# Designing a minibinder for quinol monooxygenase YgiN

The target is quinol monooxygenase YgiN from Bacillaceae.

Target sequence: MNQNVHIFMEYKVKSGKEQLYEQTMVDIAEAMSEYGVINFRWYQAADQPNLYVELFEIPALSHYHTLKEERGSKNHPVFRKLDETIEGGLEKIHCWAFYEKTSELGY

Starting binder sequence: NEQSMPDLPKISRIMKRIARSYYERNGTITDEHFREIVREVKEAAAEQGIPTYLSDEYLYQMARNIYKILKQ

A model of the two together, with the target as the first chain:
Amino acid sequence: MNQNVHIFMEYKVKSGKEQLYEQTMVDIAEAMSEYGVINFRWYQAADQPNLYVELFEIPALSHYHTLKEERGSKNHPVFRKLDETIEGGLEKIHCWAFYEKTSELGY
Amino acid sequence: NEQSMPDLPKISRIMKRIARSYYERNGTITDEHFREIVREVKEAAAEQGIPTYLSDEYLYQMARNIYKILKQ
């Protein structure tokens, strides 16, 4: 199985913490590179201003489980910075791992 | 062969070092530079006993991601 795994991370940012969150994401993106992440993008929802999504790829599903654990940990020196910005803290980061079906159809 | 999770940060650090050198010398990283970076990363990792099971295309995409970080 050689297909990259596509990861979706979703959470709400606390009202009034949006600027701090966005500044912190610079550090988060850099730290994510240590996990072999490619195509890292993140978005603010167009119709829910405090809802944010991260999208990226990793090489294997086993790497996802490690990354998910690290992203939810208050012990990681960089990822923990998000804890104060996310509504309900790091535990409220919702994660999903997917294989892209469009690429299987040759698009 | 799956790329070992503990080796990913090591490969990434090698790649960051090499990519930063290209960026500092040239002010940019061109497509040809990305290909050279991949080659140099594989050589440096091998010298350190770190297998690189990731494809050249995956390593290329890692280098592109690192370039986006360098430009911030």

All structures and changes in binding are computed predictions, not measurements.

## 1. S12A

Problem: Binder S12, in helix 1, hydrogen-bonds to the backbone of target S33. The S12A candidate and its parent, the best design so far, should bind about equally. True or false?

Solution: True, predicted binding is similar, and the parent stays. Alanine loses the hydrogen bond but rests against target E34, suggesting that the hydroxyl is dispensable.

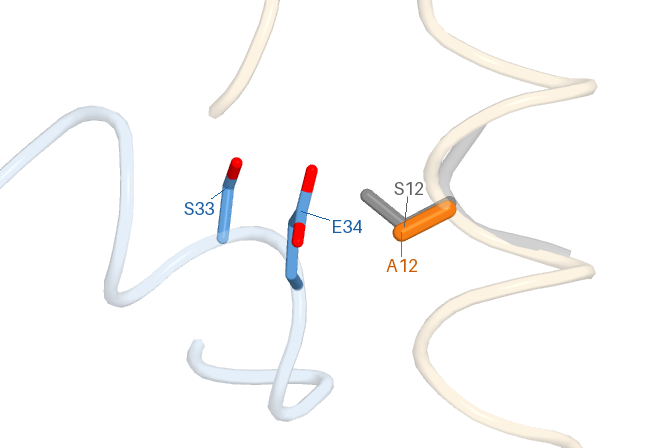
S12A near target S33 and E34, with the old side chain gray, the new one orange and target residues blue. These views use one predicted model apiece and draw its polar contacts as dashes; some don't hold up in repeat predictions, and the text doesn't count them.

## 2. Y58V

Problem: Binder Y58, in helix 3, lies against target N4, I38, I58 and P59 and hydrogen-bonds to the backbones of G36 and E57. Should Y58V bind worse than the parent?

Solution: Yes, it is predicted to bind far worse and is dropped. No reliable bound arrangement emerges. Valine probably cannot replace either the ring's broad surface or its hydroxyl.

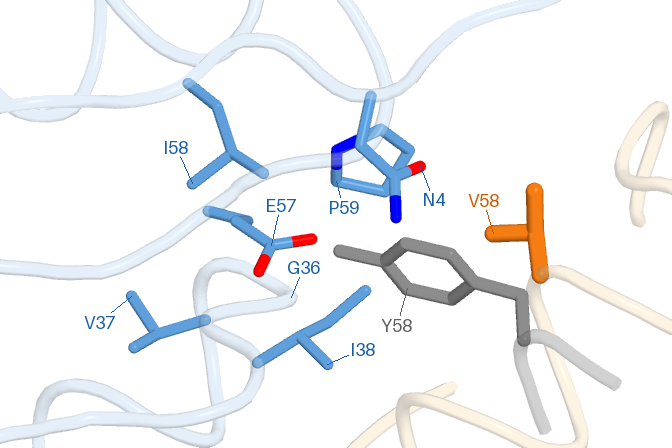
Y58V with target residues including G36, I38, E57 and P59.

## 3. I66T

Problem: Binder I66, in helix 3, only grazes target S33. After I66T, how well does the binder bind?

Solution: About as well as before, by prediction, so the parent stays. Threonine makes no lasting target contact. Binder R13 loses its salt bridge to target E34, and binder N65 its hydrogen bond to the target's F40 backbone, apparently at little cost.

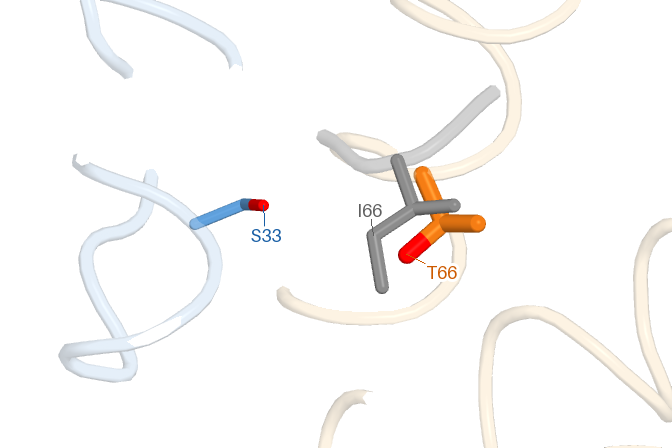
I66T beside target S33.

## 4. Y58D

Problem: Y58D puts aspartate in place of the binder ring that meets target N4, I38, I58 and P59. Candidate and parent should bind about equally. True or false?

Solution: False; predicted binding is far worse, and tyrosine stays. The candidate cannot be placed on the target with confidence. As with valine, losing the ring and its hydrogen bonds is the likely cause, and a charge near nonpolar residues may add a penalty.

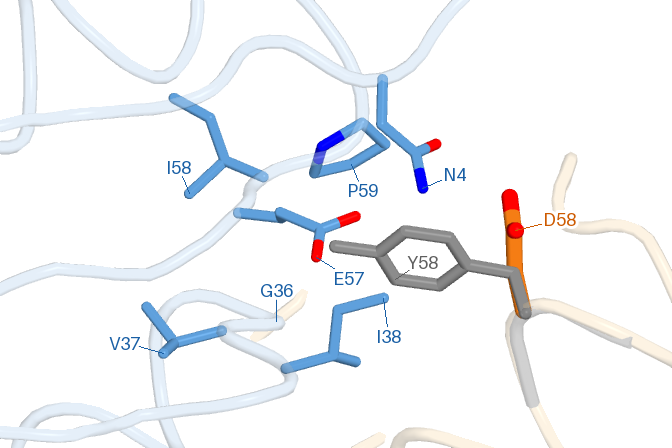
Y58D laid onto the parent's pose, with target residues including N4, I38, I58 and P59.

## 5. I69V

Problem: Binder I69, in helix 3, rests against target E30. Should I69V weaken binding relative to the parent?

Solution: No, it is predicted to bind better and becomes the parent. Valine keeps the E30 contact, while binder Q72 now touches target V26 and hydrogen-bonds to its backbone. The smaller side chain may let the binder's end settle closer.

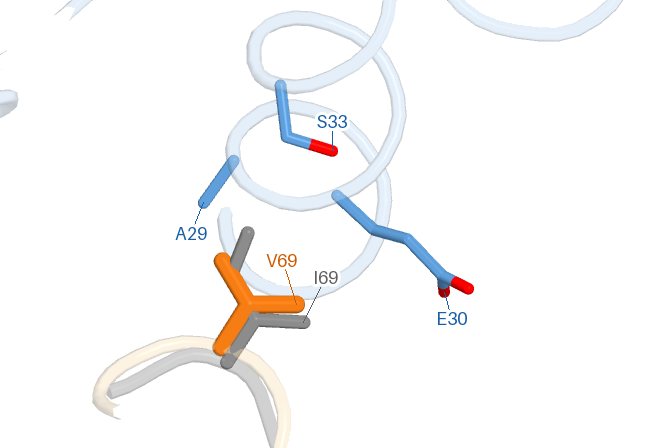
I69V with target A29, E30 and S33.

## 6. K68I

Problem: Binder K68, in helix 3, hydrogen-bonds to the backbone of target F40. How well does the binder bind after K68I?

Solution: Far less well, by prediction, so lysine stays. Isoleucine has no stable target contact, and binder Q72 loses its bond to target V26. Binder K16 trades target E34 for E30, and binder S12 gains a bond to target S33. These shifts apparently cannot compensate for losing lysine's reach and hydrogen-bonding amine.

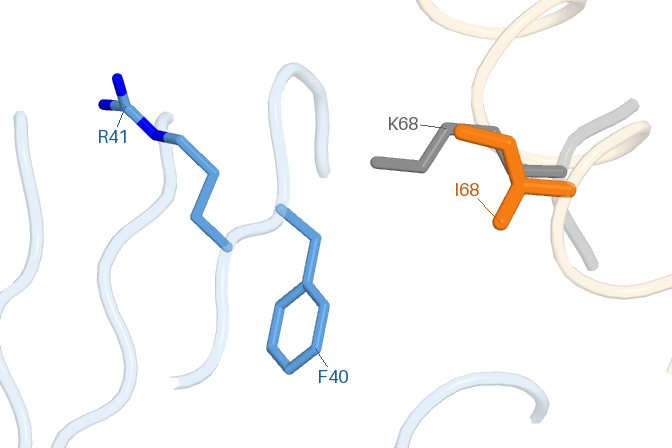
K68I near target F40 and R41.

## 7. Q61M

Problem: Binder Q61, in helix 3, leans on target I38. The Q61M substitution should leave binding about the same. True or false?

Solution: True in the predictions, and the parent is unchanged. Methionine also leans on I38, suggesting that side-chain length matters more here than a polar tip.

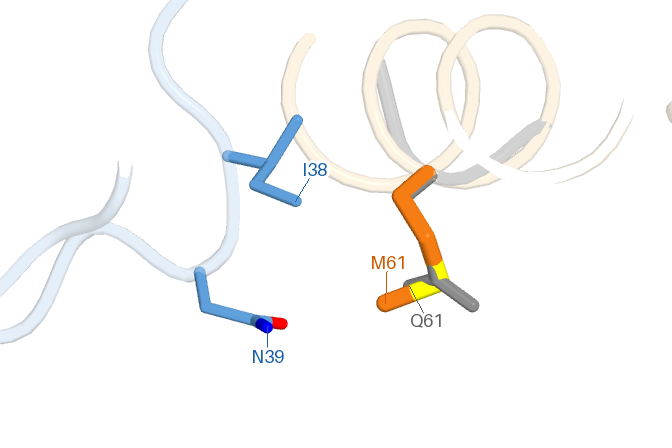
Q61M beside target I38 and N39.

## 8. N65Q

Problem: Binder N65, in helix 3, touches target I38 and hydrogen-bonds to the F40 backbone. Should N65Q bind worse than the parent?

Solution: No, predicted binding improves, and N65Q joins I69V in the parent. Glutamine keeps both contacts, adds packing against target F40 and bonds to the N39 backbone. Its extra methylene probably supplies the reach. Meanwhile, binder K16 exchanges a hydrogen bond to target S33 for a salt bridge with E30.

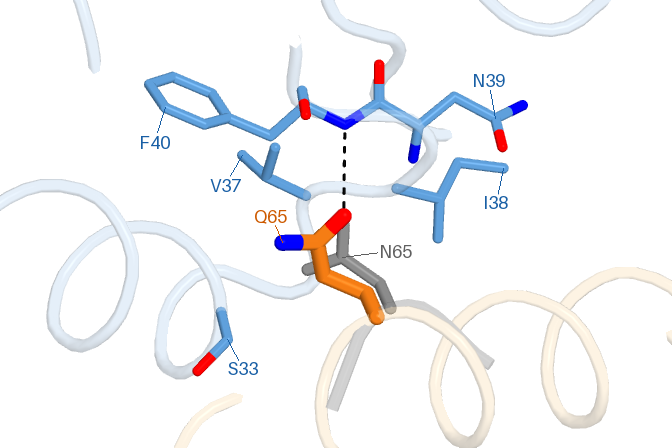
N65Q with target S33, V37, I38, N39 and F40.

## 9. S12A

Problem: In the current parent, binder S12 bonds to the backbone of target S33 and also touches E34. After S12A, how well does this binder bind?

Solution: It is expected to bind about as well as before, and serine stays. Alanine retains the E34 contact, and binder L8 gains one with target P59. Again, the hydroxyl seems to contribute little.

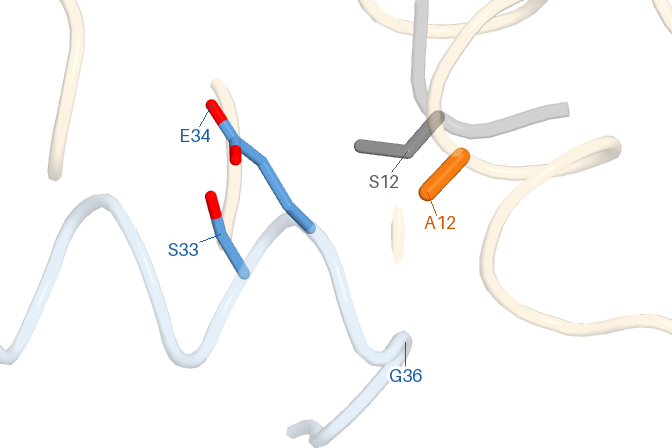
S12A near target S33, E34 and G36.

## 10. K71R

Problem: Binder K71, in helix 3, makes no persistent contact with the target. The K71R candidate should bind about as well as the parent. True or false?

Solution: True, the predictions are similar, so the parent stays. Arginine does not engage the target either, which probably explains why exchanging these positive residues matters so little.

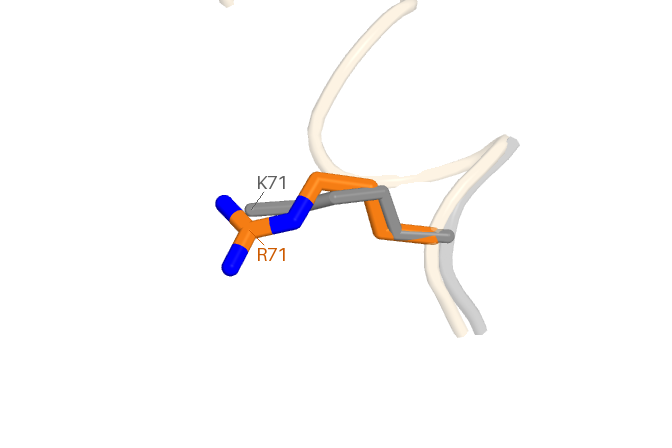
K71R, with no target residue close enough to draw.

## 11. Q65G

Problem: Binder Q65 lies against target I38 and F40 and bonds to the N39 and F40 backbones. Should Q65G bind worse than the parent?

Solution: Yes, predicted binding is worse, and the candidate is dropped. Glycine has no lasting target contact, and binder K68 and Q72 lose their bonds to the target backbone, although helix 1 gains contacts. Removing the side chain likely loosens this anchor, and glycine's flexibility may also weaken helix 3.

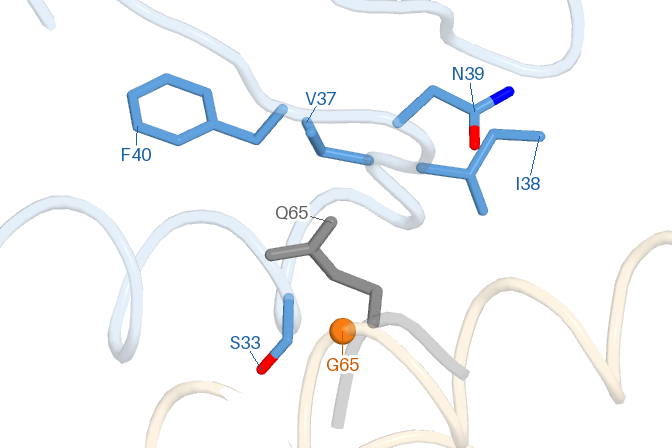
Q65G with target S33, V37, I38, N39 and F40.

## 12. Q65A

Problem: Q65A leaves a methyl group where the binder's glutamine reaches target I38, N39 and F40. How well does this candidate bind?

Solution: Far less well than the parent, by prediction, so glutamine stays. Alanine only brushes target S33 and V37. Binder E2 and Q3 lose their contacts with target A60, S62 and H63, while binder P6 picks up H63. The missing amide probably hurts, but the contacts do not clearly explain why alanine costs more than glycine.

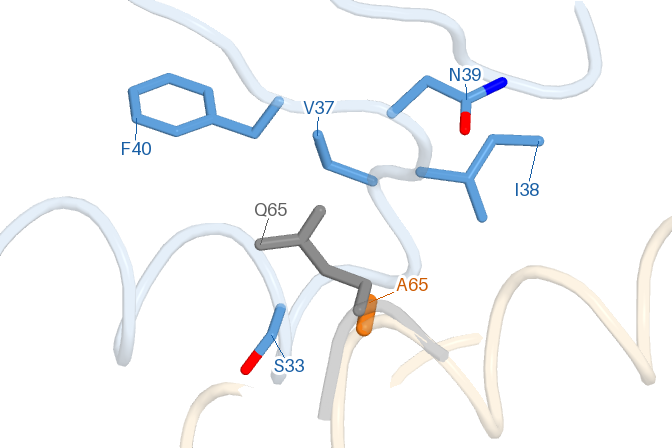
Q65A with target S33, V37, I38, N39 and F40.

## 13. K16E

Problem: Binder K16, in helix 1, forms salt bridges with target E30 and E34. K16E and the parent should bind about equally. True or false?

Solution: False; the candidate is predicted to bind worse and is dropped. Glutamate holds no stable target contact, and binder E2 and Q3 again lose theirs. Reversing the charge probably turns attraction to this acidic patch into repulsion.

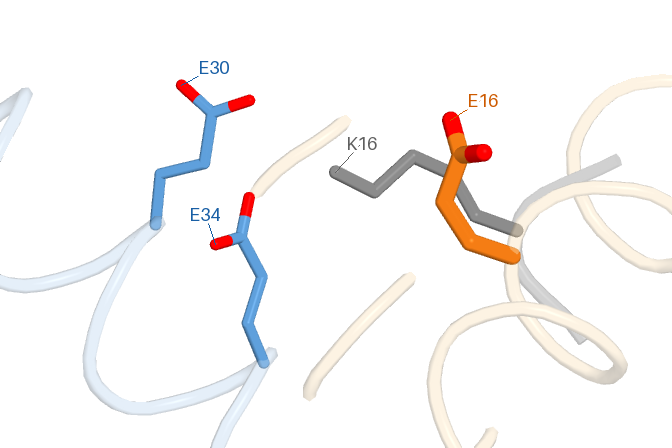
K16E near target E30 and E34.

## 14. P9I

Problem: Binder P9, in helix 1, makes only glancing contact with target E34. Should P9I bind less well than the parent?

Solution: No, it is predicted to bind far better and becomes the parent. Isoleucine sits against target Y35, and binder L8 gains contacts with target G36 and P59. Binder S12 moves its hydrogen bond from the backbone of target S33 to that of G36. Both nonpolar packing and the restored backbone NH, which proline lacks, may help.

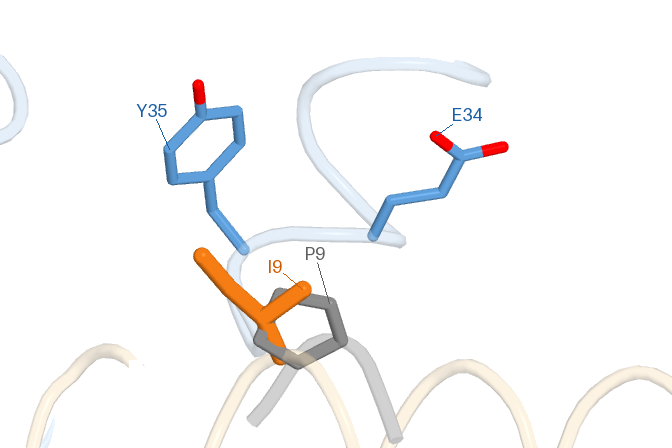
P9I beside target E34 and Y35.

## 15. S12W

Problem: Binder S12 now touches target E34 and bonds to the G36 backbone. After S12W, how well does the binder bind?

Solution: Predicted binding is far worse, so serine stays. Tryptophan contacts target S33 and E34 and hydrogen-bonds to S33, but the G36 bond disappears. Binder I9 loses target Y35, and binder K16 its bridge to target E34. The bulky ring probably pushes helix 1 out of position.

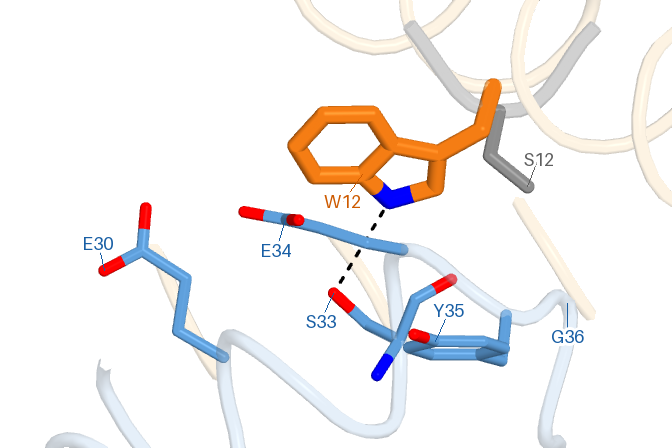
S12W with target E30, S33, E34, Y35 and G36.

## 16. V69F

Problem: Binder V69 nestles against target A29 and E30. V69F and the parent should bind about equally. True or false?

Solution: False; the candidate is predicted to bind far worse, and valine stays. Phenylalanine touches target A29, E30 and S33, but binder Q65 loses target I38, and binder S12 and K68 lose their bonds to the target backbone. The ring likely acts as a wedge, consistent with valine also outperforming the larger isoleucine.

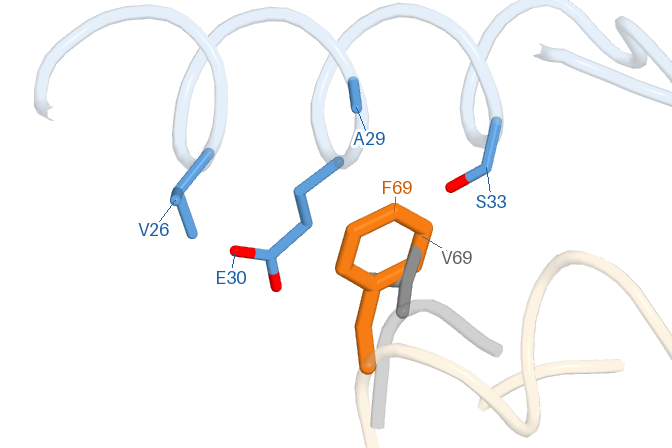
V69F with target V26, A29, E30 and S33.

## What the predictions favor

The best design carries P9I, N65Q and I69V. It is predicted to bind far better than the starting binder, and its interface is modelled with confidence.

Final binder sequence: NEQSMPDLIKISRIMKRIARSYYERNGTITDEHFREIVREVKEAAAEQGIPTYLSDEYLYQMARQIYKVLKQ

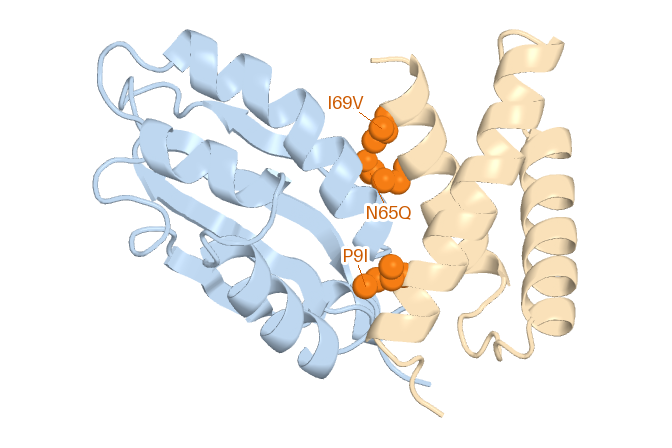
The final complex, with the target pale blue, the binder pale orange and side chains that differ from the start as orange spheres.

In binder helix 3, the predictions favor side chains that reach and hydrogen-bond to the target's backbone: tyrosine at 58, which also covers target I38 and P59, glutamine at 65 for target N39 and F40, and lysine at 68 for target F40. Binder position 69 suits compact valine.

In helix 1, they favor nonpolar isoleucine at 9 against target Y35, a small residue at 12, and a positive charge at 16 facing target E30 and E34. Binder positions 61, 66 and 71 tolerate the substitutions tried.

The binder changes to avoid, on these predictions, are shortening 58 or 65, replacing the amine-bearing side chain at 68 with a nonpolar one, making 16 acidic, and placing bulky aromatic rings at 12 or 69.